The target was a HIG1 domain-containing protein from Rhizoctonia solani, possibly a single domain of it: MKIVTKEEQEEAARVTMWGGFRGGVLGLTIAAPSLYIAGVFYPKVRRIPVVQKTWLLLIATLGFGMTNAELTYNNYLGMQRYKRMMAELEQQ

The starting design was an 88-residue minibinder: PSEKEIKQFIIEAAIVGPAVLKLLKKLKEMKEELDAAIEEVEASGKSPEAIEALEELQEEQHEEARREMLEVWLITIIVGIHGIIQAL

Structure prediction before any mutation:
């Protein structure tokens, strides 16, 4: 079942954006400590310029963000189908 | 940050920036298309044809948005990896 009202579209967008933000924060929280630890064990990592480390953090942030936004959107659609199925059963 | 590092960032942003702008334009166009499809459903009294068209549009937009986001992500990966290889 698809989203058919403007209010539902706006709600889906808000939920998906929040899911993307949460995923981005998770990605940053994992990637930044990982770069630090890698620099402790592998001196070549410490030689990487700050700009390139910033791009690495952006890659992880975007990847986790996009993934979690997708999962959140799919979960939202599943919840909407469930609600409509239950409403139809009540009419019976 | 050094002057050299700033110049490197500008070059990298000039590669990634156009992809981001393309994504933003596509998202804006998708919203306009979606709003129009919802208005058609309302105007038709929720006809089966209008609802089917809305559902097809939503699926097409979702797939297109995913492709555009992946494009931006892949370009960023290429730029980031190339920069790291040059640093090593």
């Amino acid at each position: 079942m698809k989203i058919v009202t403007k209010e539902e579209q706006e709600e889906a967008a808000r939920v998906t954006m929040w899911g993307g933000f949460r995923g981005g924060v998770l990605g940053l929280t994992i990637a930044a400590p990982s770069l630090y630890i890698a620099g402790v064990f592998y001196p070549k990592v410490r030689r990487i310029p700050v700009v390139q480390k910033t791009w690495l953090l952006l890659i992880a942030t975007l990847g986790f963000g996009m993934t979690n936004a997708e999962l959140t959107y799919n979960n939202y659609l599943g919840m909407q189908r469930y609600k409509r199925m239950m409403a139809e059963l009540e009419q019976q | 940050p050094s002057e050299k590092e700033i110049k490197q960032f500008i070059i990298e942003a000039a590669i990634v920036g156009p992809a981001v702008l393309k994504l933003l334009k596509k998202l804006k166009e998708m919203k306009e298309e979606l709003d129009a499809a919802i208005e058609e459903v309302e105007a038709s009294g929720k006809s089966p044809e209008a609802i089917e068209a809305l559902e097809e549009l939503q699926e097409e937009q979702h797939e297109e948005a995913r492709r555009e986001m992946l494009e931006v992500w892949l370009i960023t990966i290429i730029v980031g990896i190339h920069g790291i290889i040059q640093a090593l």

The site took in the target's N-terminal residues, M1 to Q9, a largely nonpolar stretch from K44 to M66, and E70 and Y73 beyond it. The binder met it with two helices. All structures and binding outcomes described here came from computer prediction, not from measurement.

The starting design served as the current lead until a variant surpassed it. Mutated residues always belong to the binder, and target residues are identified as such.

The first variant combined E12→S, Q58→R and I84→F. E12 had hydrogen-bonded to target Q52 and W55, Q58 to the backbone of target I3, and I84 had rested against target I48 and L56. The variant came out behind in the prediction. Serine kept contact with W55 but neither hydrogen bond, arginine traded the backbone bond for one to target Q9, and phenylalanine lost L56. Any of these losses could have contributed.

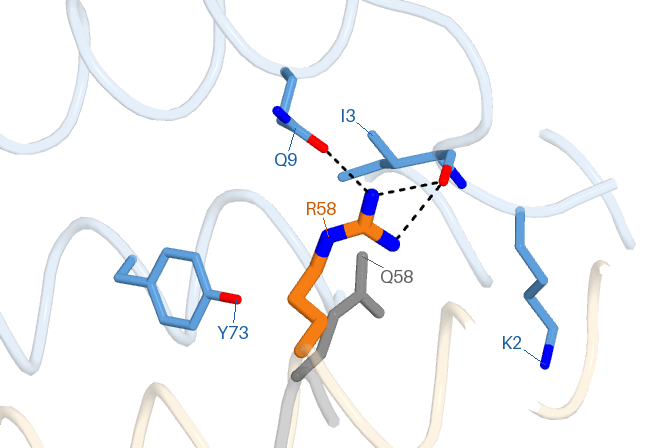
Q58→R beside target K2, I3, Q9 and Y73, with the old side chain in gray, the new one in orange and target residues in blue. Here and below, any dashes link polar atoms that lie close in one sampled model; the discussion ignores those that don't recur across predictions.

Next came Q8→T, L34→Y and A87→V. Q8 had grazed target Q52, while L34 lay against target Q9 and A87 against target P49. This was a poorer predicted binder. Tyrosine added a hydrogen bond to the backbone of target I3, valine reached Q52, and threonine stayed marginal. The contacts did not explain the result, a reminder that a busier interface need not be a better one.

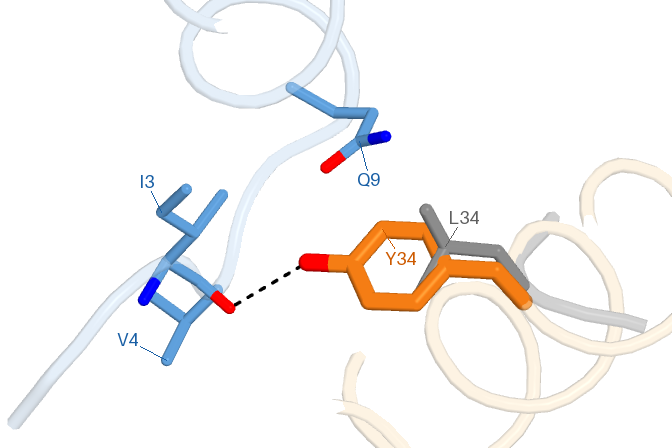
L34→Y with target I3, V4 and Q9.

Q8→H, E12→L and I84→V revisited the light touch on target Q52, the hydrogen bonds to target Q52 and W55, and the contact with target I48 and L56, respectively. Together they were predicted to impair binding. Histidine and valine kept much the same partners. Leucine still lay against W55, but its hydrocarbon side chain cannot form hydrogen bonds, making it the likeliest cause.

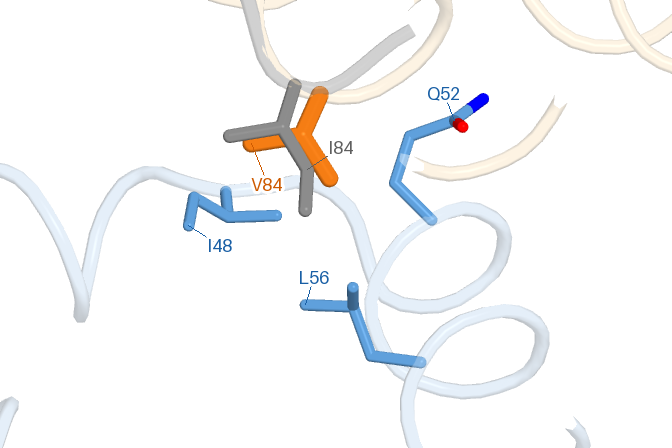
I84→V with target I48, Q52 and L56.

Another variant paired W73→Y with L88→Q. W73, on the second helix, had covered target I59, L62, G63 and M66 and hydrogen-bonded to the backbone of I59; the terminal L88 had only brushed target K44. The pair fell behind the current lead in the prediction. Tyrosine kept all of tryptophan's partners, and glutamine brushed target I48. Elsewhere, binder M69 lost target M66 and binder E12 lost its bond to target Q52, so the cost may have been indirect.

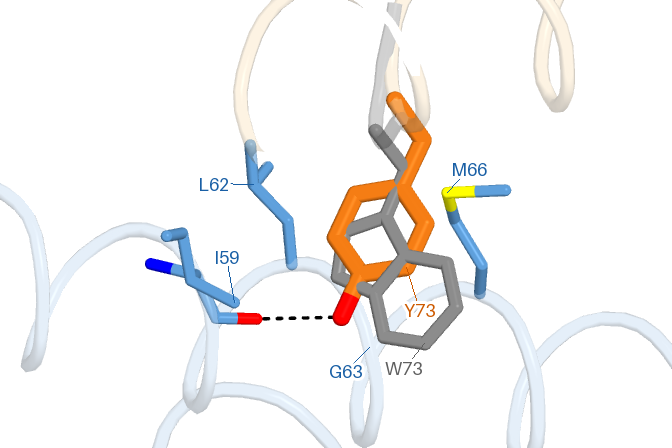
W73→Y with target I59, L62, G63 and M66.

Leucine was then placed at three positions through V16→L, W73→L and I77→L. V16 had touched target W55, W73 the patch around target G63, and I77 target I59. Predicted binding was greatly impaired, and the binder could not be placed reliably. Glycine leaves a shallow space on a helix that a flat ring can fill, so losing the aromatic ring was a plausible cause, though the other mutations may have shared in it.

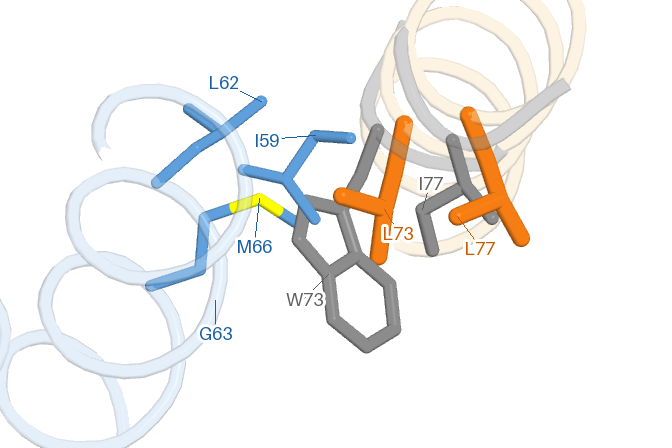
W73→L and I77→L with target I59, L62, G63 and M66.

L34→A, W73→Y and I77→A shrank the side chains facing target Q9, the target's I59 to M66 patch, and target I59, respectively. The result was a poorer predicted binder. Tyrosine again preserved its partners and A77 still reached I59, but A34 hardly met Q9 and binder M69 lost target M66. Burying less nonpolar surface may have been the cost.

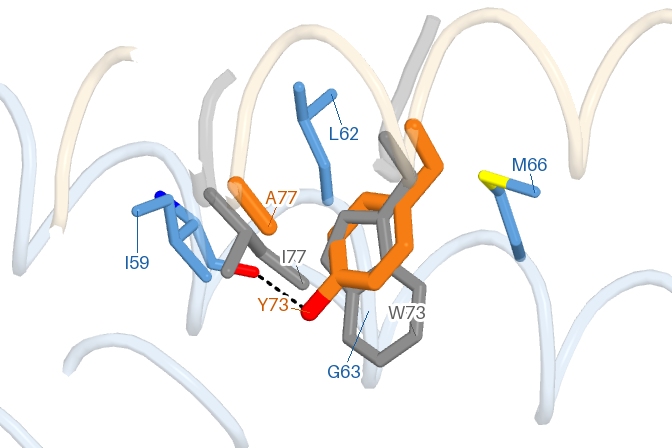
W73→Y and I77→A with target I59, L62, G63 and M66.

L34→T, Q58→M and E59→W all faced the target's N-terminal end, where L34 had contacted Q9, Q58 had bonded to the I3 backbone and E59 had skimmed K2. This variant came out far behind in the prediction, with no trustworthy binding position. Methionine cannot reproduce glutamine's amide hydrogen bond, and threonine favors helices less than leucine does, so both the contact and the binder's shape may have suffered.

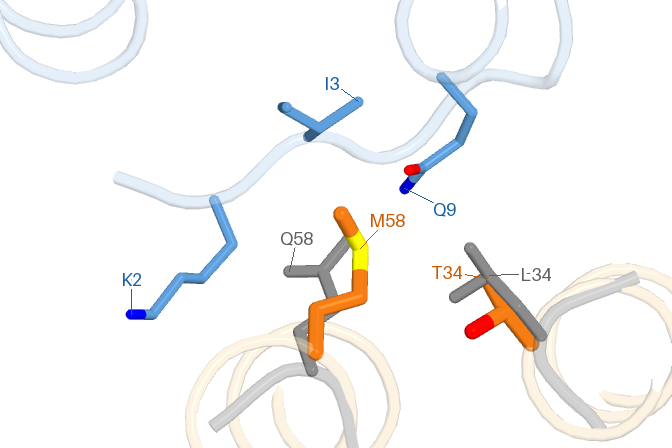
Q58→M and L34→T with target K2, I3 and Q9, the variant overlaid on the earlier design's pose.

Two valines entered with A13→V and I38→V. A13 had sat at the fringe of target W55, and I38 against target T5. The mutations were predicted to impair binding. V13 had no consistent partner, while V38 lost T5 and merely grazed target V4 and Q9. Valine was probably too short to span the gap at position 38.

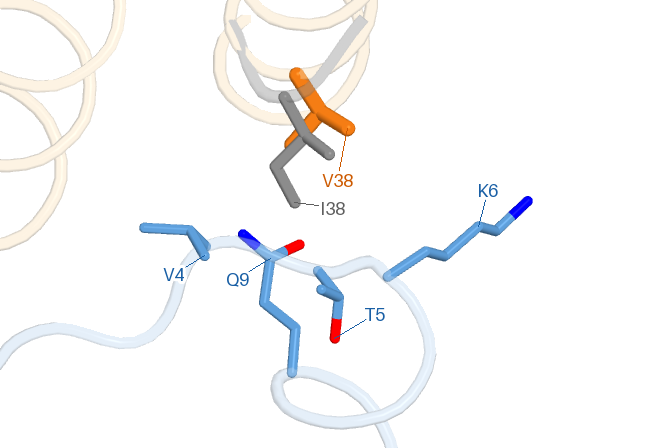
I38→V with target V4, T5, K6 and Q9.

L54→D, E55→M and E59→A altered residues in only faint contact with the target: L54 with its I3 and V4, E55 with its M1 and K2, and E59 with its K2. The variant was a much poorer predicted binder, and its placement was uncertain. Aspartate put a charge beside nonpolar side chains, while two acids near a lysine disappeared. Either could have mattered, as could a disturbance of the binder's own helix.

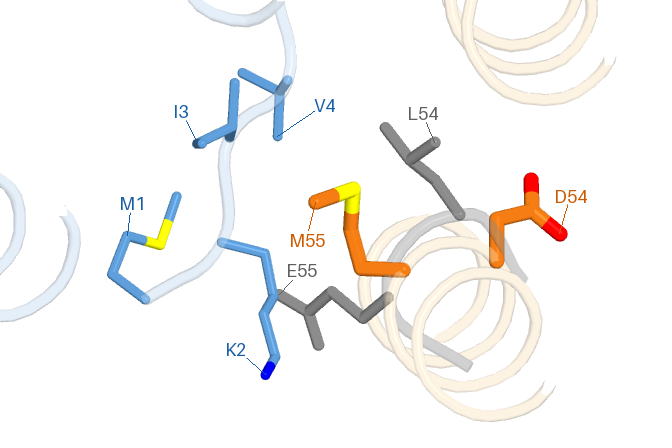
E55→M and L54→D with target M1, K2, I3 and V4, the variant overlaid on the earlier design's pose.

The next set was I38→L, W73→Y and T76→I. I38 had contacted target T5, W73 the patch around target G63, and T76 target W55. These mutations were predicted to improve binding, and the variant became the current lead. Leucine reached target V4, K6 and Q9 as well as T5. Isoleucine offered W55 a fully nonpolar side chain, and binder V79 joined that contact. Tyrosine kept the same partners, as it had in two unsuccessful variants, so the gain more likely came from positions 38 and 76.

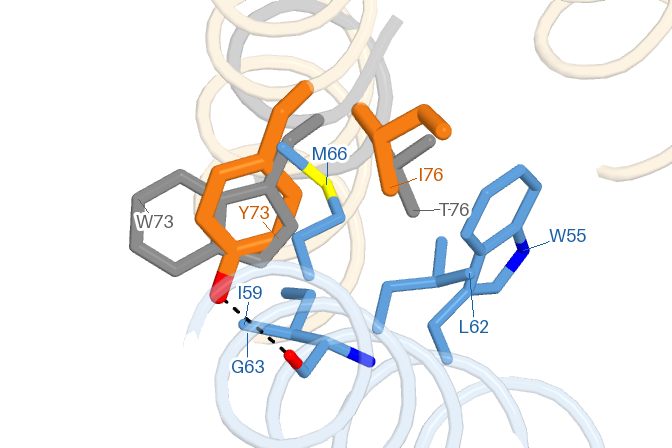
W73→Y and T76→I with target W55, I59, L62, G63 and M66.

On this new background came L38→F, L54→Q and H62→N. L38 had lain along target V4, T5, K6 and Q9, and L54 now rested on V4; H62 had hydrogen-bonded to target E70 and touched target Y73. The prediction put this variant far behind. Phenylalanine retained leucine's partners, but glutamine loosened from V4, and asparagine lost E70 and scarcely reached the target's Y73. Binder E55 also lost target M1, and binder Q58 its backbone bond. The hold on the target's N-terminus and on E70 seemed to weaken together.

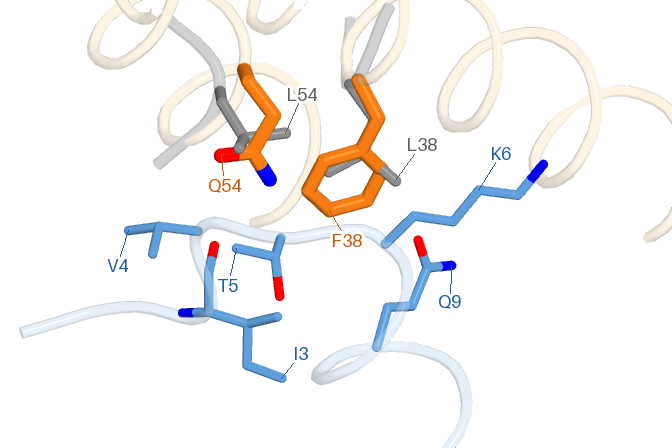
L38→F and L54→Q with target I3, V4, T5, K6 and Q9.

L34→T, E59→Q and Y73→T followed. L34 had touched target Q9, E59 had no regular partner, and the binder's Y73 had covered target I59, L62, G63 and M66. Predicted binding was severely impaired, and no dependable complex emerged. Threonine is too small to replace the ring, echoing the leucine result at position 73. However, L34→T and mutations of E59 had also appeared in variants that could not be placed, so the blame could not be divided.

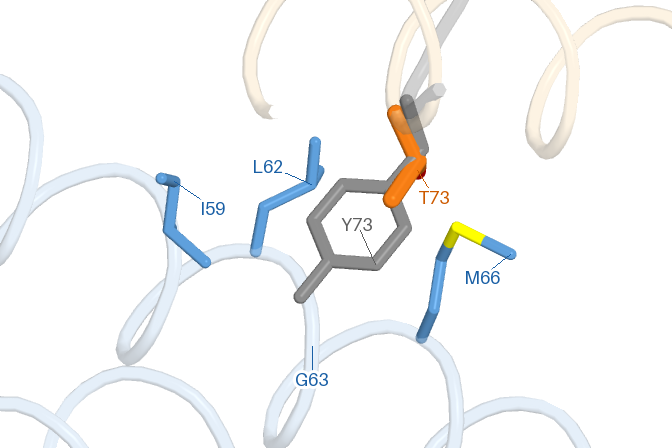
Y73→T with target I59, L62, G63 and M66.

E12→K and H62→F replaced two hydrogen-bonding residues, the first partnered with target Q52 and W55, the second with target E70. This was a poorer predicted binder than the current lead. Lysine stayed against W55 and phenylalanine against target E70 and Y73, but the original bonds were gone, and a new one from the backbone of binder I76 to W55 did not compensate. Like serine and leucine before it, lysine lacked the carboxylate that can accept a bond from tryptophan's ring NH.

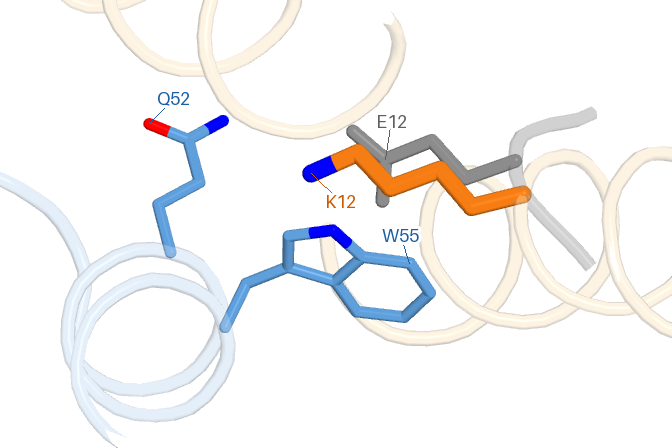
E12→K with target Q52 and W55.

E5→D and D35→E kept their charges and changed only length. E5 had leaned on target P49, and D35 had brushed target K6. The variant came out behind in the prediction. The shorter D5 hardly reached P49, and the longer E35 found no lasting partner, suggesting that reach mattered even at the edge of the site.

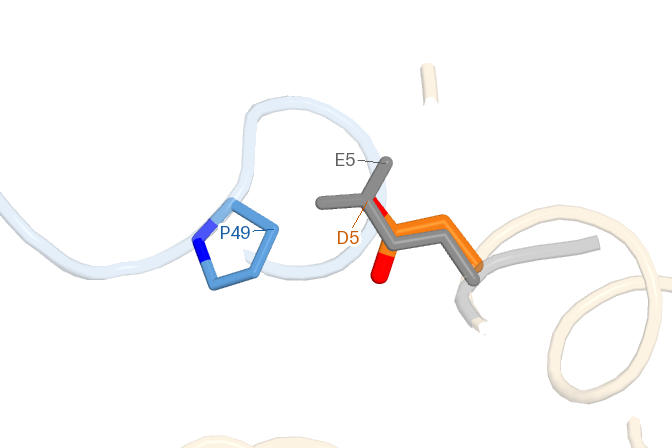
E5→D with target P49.

A13→I was then paired with I84→T. A13 had no consistent target contact in the current lead, and I84 touched target L56. The variant was a better predicted binder and became the current lead. I13 just reached target W55, while T84 made only light contact with target I48, Q52 and L56. These sparse contacts left the gain unexplained, and neither mutation was tested alone.

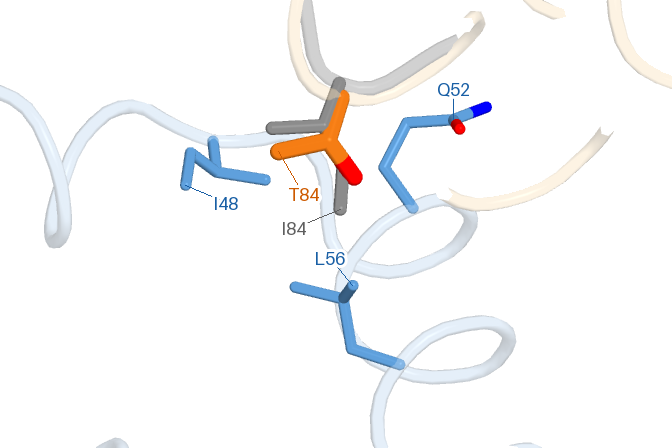
I84→T with target I48, Q52 and L56.

I77→A and G83→S changed a residue lying against target I59 and one skimming target Q52. Predicted binding was essentially unchanged, so the current lead was retained. Alanine still touched I59, and serine gained a hydrogen bond to Q52 as binder E12 lost its own. Binder I76 also reached target L62, and binder T84 and A87 met Q52. Gains and losses may simply have balanced.

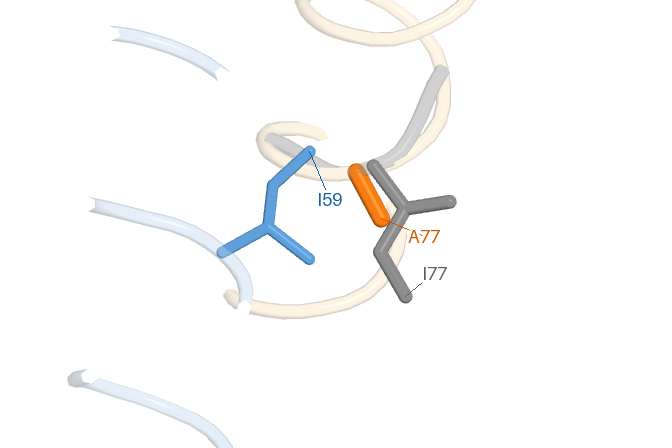
I77→A with target I59.

The best design overall carried A13→I, I38→L, W73→Y, T76→I and I84→T. It was a far better predicted binder than the starting design, with a confidently modelled interface.

Its sequence was: PSEKEIKQFIIEIAIVGPAVLKLLKKLKEMKEELDAALEEVEASGKSPEAIEALEELQEEQHEEARREMLEVYLIIIIVGIHGTIQAL

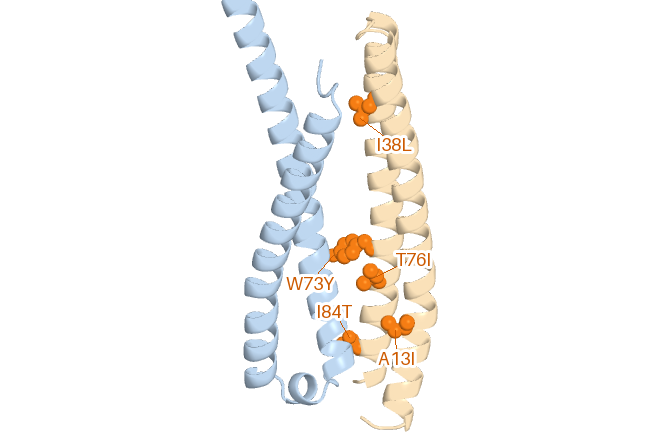
The whole final complex, with the target in pale blue, the binder in pale orange and side chains differing from the start as orange spheres.

Since mutations always came in groups, the lessons for single positions remain inferences. The predictions favored an aromatic ring at binder position 73, covering target I59, L62, G63 and M66 and donating a hydrogen bond to the I59 backbone. Around target W55, they favored nonpolar side chains at binder positions 16, 76 and 79, with glutamate at 12 as a hydrogen-bond acceptor. Along the target's N-terminal end, they favored leucines at binder positions 34, 38 and 54, and glutamine at 58 for the I3 backbone. Histidine at binder position 62 suited target E70 and Y73, while position 84 did not need a large nonpolar group.

The predictions argued against a nonaromatic residue at binder position 73, polar residues at 54, shortening 34 or 38, and giving up the hydrogen bonds at 12, 58 or 62. Binder E59 also looked safest left alone, since every variant that changed it lost a reliable binding position.